# Designing a minibinder against a Bacillales haloacid dehalogenase

Target, haloacid dehalogenase from Bacillales: MKPTIKAFVFDVYGTLFDVHSVKTACDEQFPGKGDQISQAWRTKQLDYFFTRHIMGRYEDFSVVTRDALRYALSAAEVTWTIETEDALIATYADLSPYEEVEDVLHQLHHKQTIVLSNGTDAMLAELIQNAGFTDLFDELVSIDGIKQAKPSPAAYMHWFKNSGLKRDEVLFMSSNGWDIAGAKNFGFHTAWINRDGKPVDMPDLAPDAVYEDLSGILEWVTDEAAWP

Starting binder: GILNKNQMYVAFRLAYTAALNEAKKYGEISDEDDEFLFELHDIFEELFENSDEMTLDDVEDIEEKLEGLDEELTEVVVKAVKEYMEEN

Every structure and binding outcome described here was predicted by computation rather than measured.

## Trial 1: D34Y and F38I

When the binder carried D34Y and F38I, its predicted affinity fell far below that of the starting design, which remained the reference. Binder D34 had formed a salt bridge with target R167, while F38 had rested against target M157, F160 and K161. The variant could not be placed reliably on the target, so the lost charge, the lost ring or both may have been responsible.

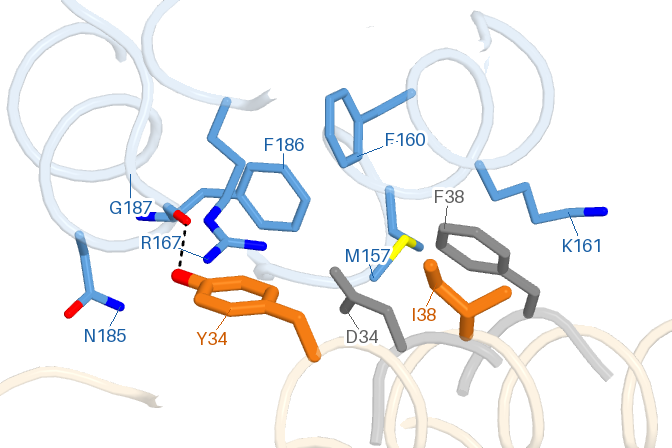
Binder substitutions D34Y and F38I, with old side chains in gray, new ones in orange and target residues, including M157, F160, K161 and R167, in blue. Only one of the repeated predictions is pictured each time, with dashes for its possible hydrogen bonds; only those that persist from model to model count as bonds in the text.

## Trial 2: K82R

In a word, the predicted effect of K82R was neutral. Neither lysine nor arginine at this site in binder helix 4 made lasting contact with the target, and the exchange preserved the positive charge. It was not kept.

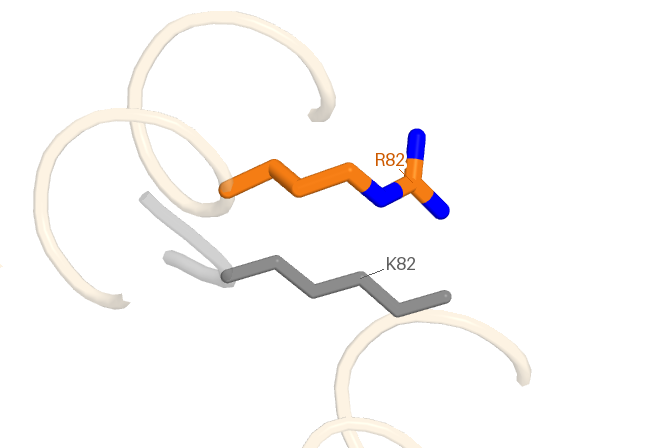
Binder substitution K82R, with no target residue near enough to be drawn.

## Trial 3: H41E and E45Y

Bearing H41E and E45Y, the binder was predicted to bind much less strongly, and both were discarded. In binder helix 2, H41 had nestled among target I146, M157, H158 and K161, hydrogen bonding to H158. Binder E45 had touched target I146 and paired with the charge of K161. Burying a glutamate or breaking that salt bridge could be costly, but the variant had no dependable modelled pose, and neither substitution was isolated.

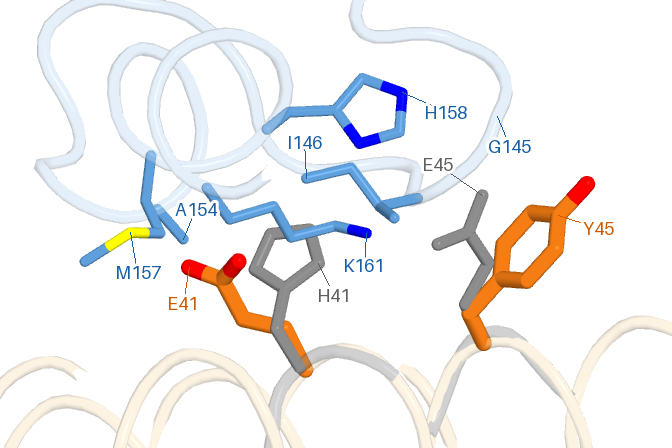
The H41E and E45Y variant laid onto the earlier pose, beside target I146, M157, H158 and K161.

## Trial 4: H41F

When H41F was modelled, it came out ahead of the reference and replaced it. Phenylalanine gave up the hydrogen bond to target H158 but kept the histidine's neighbors and added target A154. Elsewhere, binder L20 reached target F186, while binder R13 lost its bond to the backbone of target H53 and binder L37 left target M157. A nonpolar ring apparently suited the pocket in this particular design.

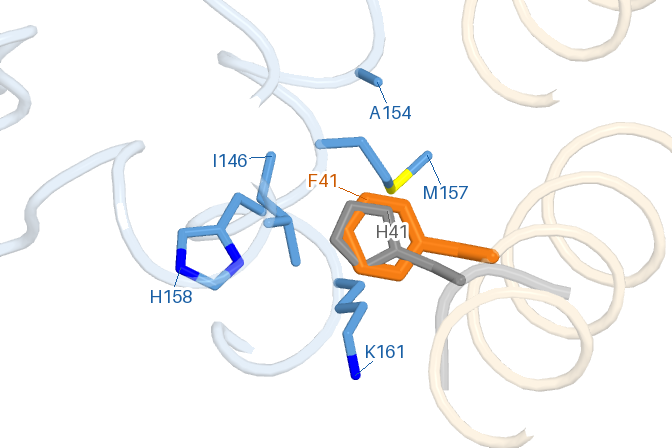
Binder substitution H41F among target I146, A154, M157, H158 and K161.

## Trial 5: Y16F

The substitution modelled next was Y16F, and it appeared to enhance binding. The ring, on binder helix 1, stayed against target P153, A154 and M157 and now also met F186, while binder L37 regained target M157. Removing the hydroxyl probably matched the ring better to this nonpolar patch. Y16F was carried forward.

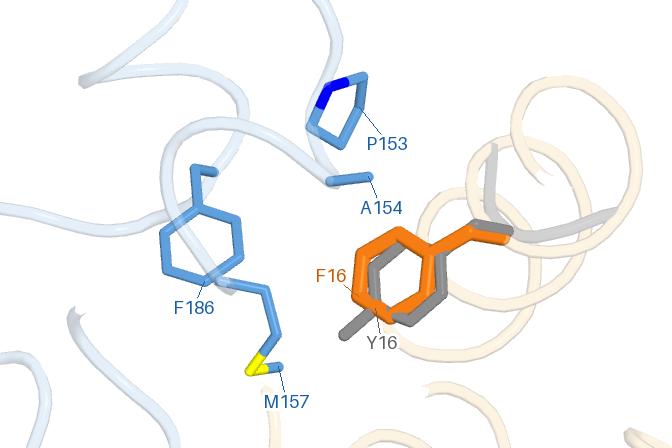
Binder substitution Y16F beside target P153, A154, M157 and F186.

## Trial 6: L20F

With L20F in the binder, predicted affinity dropped sharply, and the reference stood. Leucine, on helix 1, had lain against target P153 and F186. The larger ring may not have fitted in this background, although no reliable pose emerged to show why.

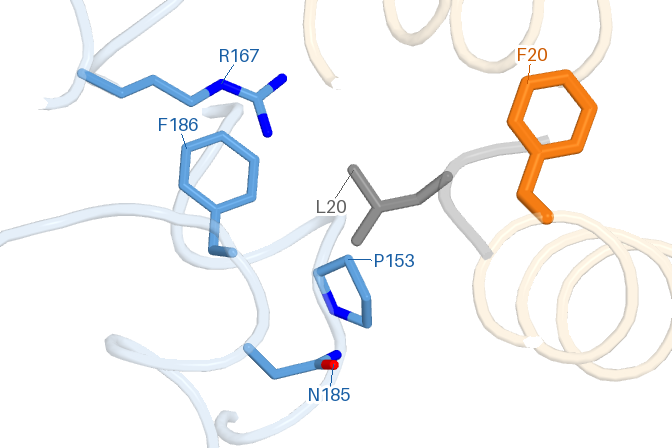
Binder substitution L20F near target P153, R167, N185 and F186.

## Trial 7: F41I

Put briefly, the prediction for F41I was far worse. Isoleucine still touched target M157 and K161 but no longer reached I146, A154 or H158. A short, branched side chain seemed unable to span the pocket as a flat ring had, and binder F41 stayed.

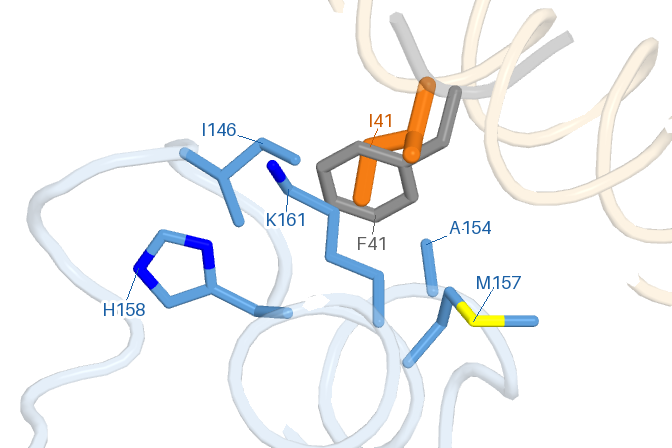
Binder substitution F41I among target I146, A154, M157, H158 and K161.

## Trial 8: L20R

Bearing L20R, the binder was expected to hold the target far more weakly. Arginine kept target P153 and hydrogen bonded to the backbone of N185, but lost F186. Binder K24 also lost its hydrogen bond to target N185. The new polar contact apparently did not repay those losses, and leucine was retained.

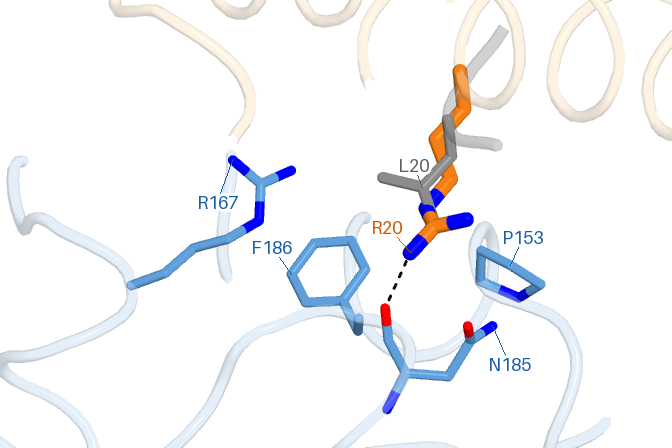
Binder substitution L20R near target P153, R167, N185 and F186.

## Trial 9: F16L and F38Y

Tested computationally, F16L with F38Y finished far behind the reference and was dropped. The pair removed the ring facing target P153, A154, M157 and F186, and added a hydroxyl to the ring facing target M157, F160 and K161. Either could have disturbed nonpolar packing, but the variant's placement was too uncertain to tell.

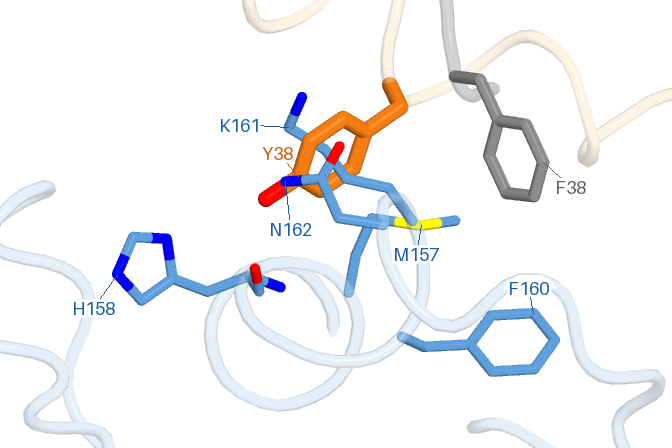
Binder substitution F38Y, with the variant laid onto the earlier pose, near target M157, F160 and K161.

## Trial 10: F41H and F48I

Modelled together, F41H and F48I appeared to improve binding, giving a new reference. The restored histidine hydrogen bonded to target K161 and to the backbone of target A154, which a phenylalanine side chain cannot do. Farther along binder helix 2, I48 grazed target I146, whereas F48 in the previous reference had made no stable contact. Binder R13 also gained a backbone hydrogen bond to target Q148, though binder L37 left target M157. The new bonds may have helped, but credit could not be divided between the substitutions.

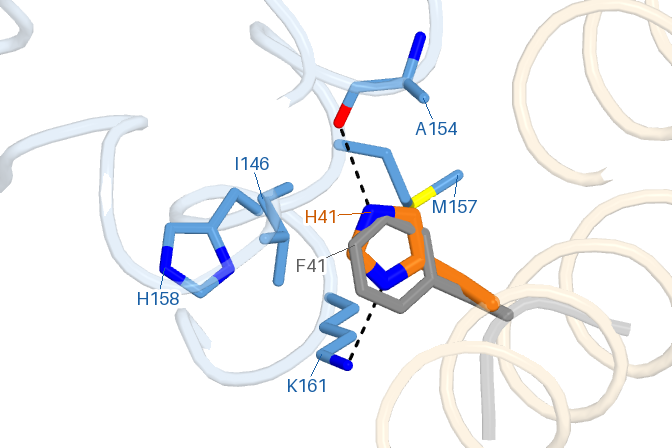
Binder substitution F41H among target I146, A154, M157, H158 and K161.

## Trial 11: F16L

When the binder carried F16L alone, its computed affinity fell. Leucine touched target A154 but lost P153 and M157, and the hydrogen bonds from binder R13 to target Q148 and from binder H41 to target K161 disappeared. This patch seemed to need the breadth of a ring, so F16 was kept.

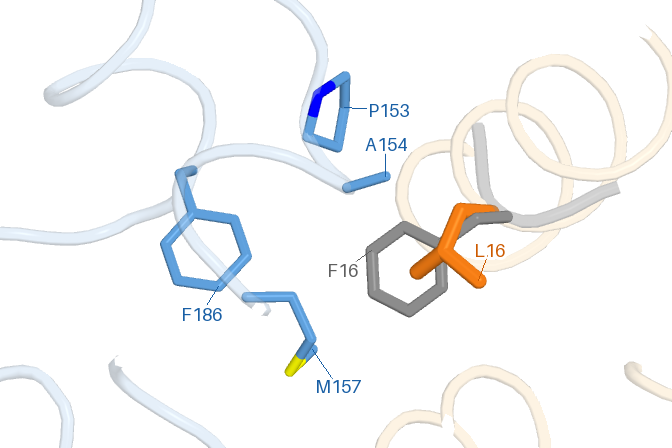
Binder substitution F16L beside target P153, A154, M157 and F186.

## Trial 12: K82R

The computed verdict on K82R in the current reference was again neutral. Binder position 82 still had no persistent partner on the target with either side chain, and lysine remained.

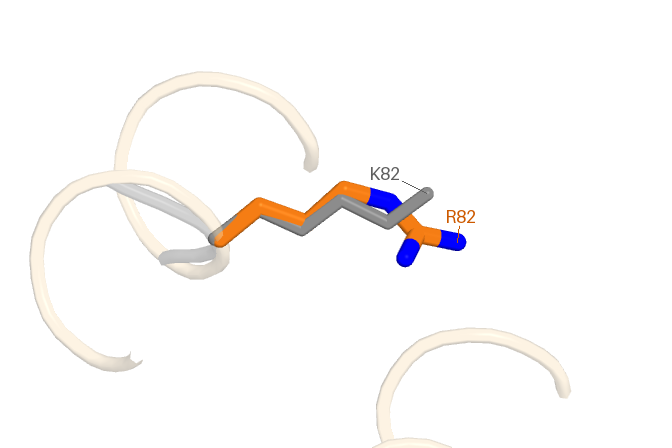
Binder substitution K82R, with no target residue within drawing distance.

## Trial 13: A11L, L20F and E71K

Bearing A11L, L20F and E71K, the binder was predicted to bind more strongly and became the reference. Binder F20 kept target P153 and F186 and added N185. Binder R13 recovered its bond to the backbone of target H53, and binder L37 returned to target M157. Binder positions 11, in helix 1, and 71, in helix 4, did not steadily engage the target before or after.

L20F alone had fared very poorly in trial 6. The intervening changes at positions 41 and 48, or its companions here, may have helped accommodate the ring, so the gain could not be assigned to F20 alone.

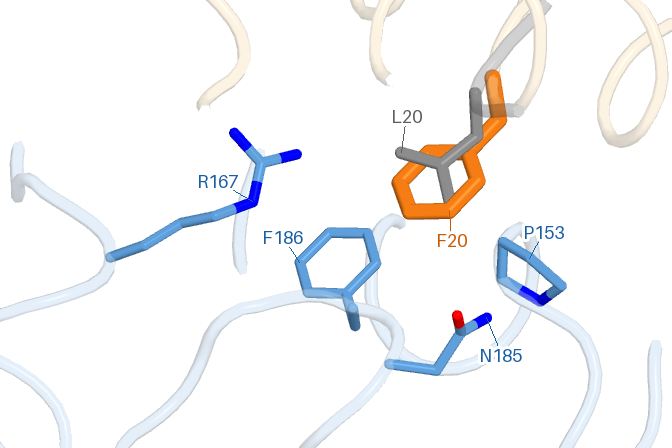
Binder substitution L20F beside target P153, R167, N185 and F186.

## Trial 14: K24L

When K24L was modelled, it came out about level with the reference and was not adopted. Lysine, on binder helix 1, had hydrogen bonded to the backbone and side chain of target N185, which leucine only brushed. Those bonds seemed to add little, perhaps because water competes for such polar groups.

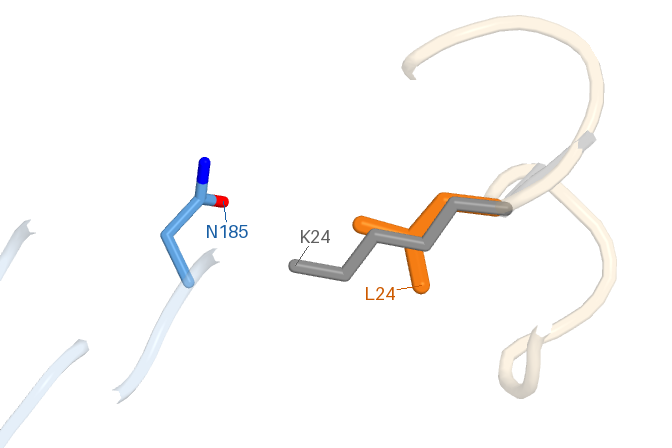
Binder substitution K24L next to target N185.

## Trial 15: H41F

The substitution modelled here was H41F once more, and it appeared to impair binding severely. Histidine had sat among target I146, A154, M157, H158 and K161, hydrogen bonding to K161 and the A154 backbone. With phenylalanine, the binder shifted and position 41 no longer held on to the target. Binder F12 also lost target I146 and A154, and binder I29 lost target R167. The same substitution had helped in trial 4, which suggested that the interface had since come to depend on the histidine's bonds. H41 was retained.

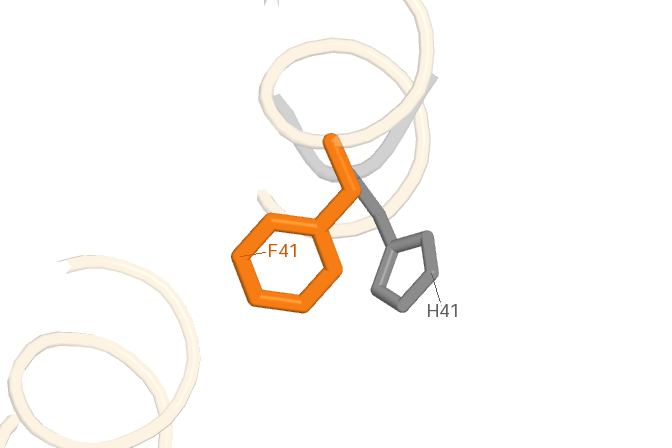
Binder substitution H41F, with the old binder laid onto the new pose and no target residue close enough to be drawn.

## The final design and what the target favored

The best design was that of trial 13, predicted to bind far better than the start. It carried A11L, Y16F, L20F, F48I and E71K, with position 41 back at histidine.

Final binder: GILNKNQMYVLFRLAFTAAFNEAKKYGEISDEDDEFLFELHDIFEELIENSDEMTLDDVEDIEEKLEGLDKELTEVVVKAVKEYMEEN

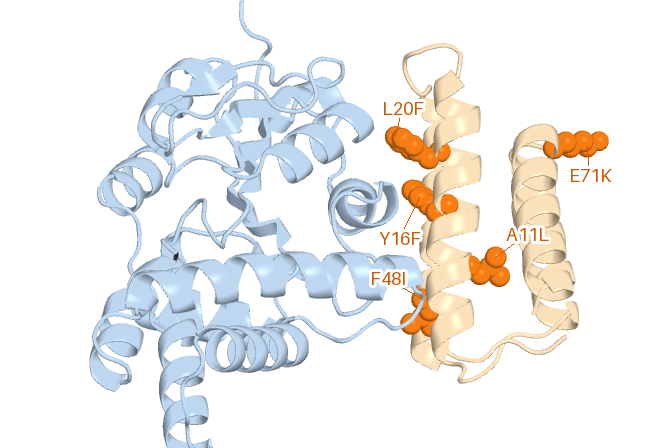
The whole final complex, with the target in pale blue, the binder in pale orange and side chains that differ from the start as orange spheres.

The predictions favored aromatic side chains over the target's nonpolar surface at I146, P153, A154, M157, F160 and F186, supplied by binder F12, F16, F20 and F38. The evidence was clearest at position 16, where phenylalanine outperformed both tyrosine and leucine. Position 20 favored a nonpolar residue and position 41 a flat ring, with the best choice depending on the rest of the binder: phenylalanine and histidine, respectively, in the final design.

Around this core, binder Y9 and R13 made backbone hydrogen bonds with target Q148, and R13 also bonded to the backbone of target H53 and I54. Binder D31 paired with target K166, D34 with target R167, and D42 and E45 with target K161, suggesting a preference for acidic side chains there, although none was tested alone.

The predictions argued against leucine at binder position 16, arginine at 20, isoleucine at 41, and the pairs D34Y with F38I and H41E with E45Y. They also favored retesting a substitution after the design had changed, since H41F reversed its effect between backgrounds.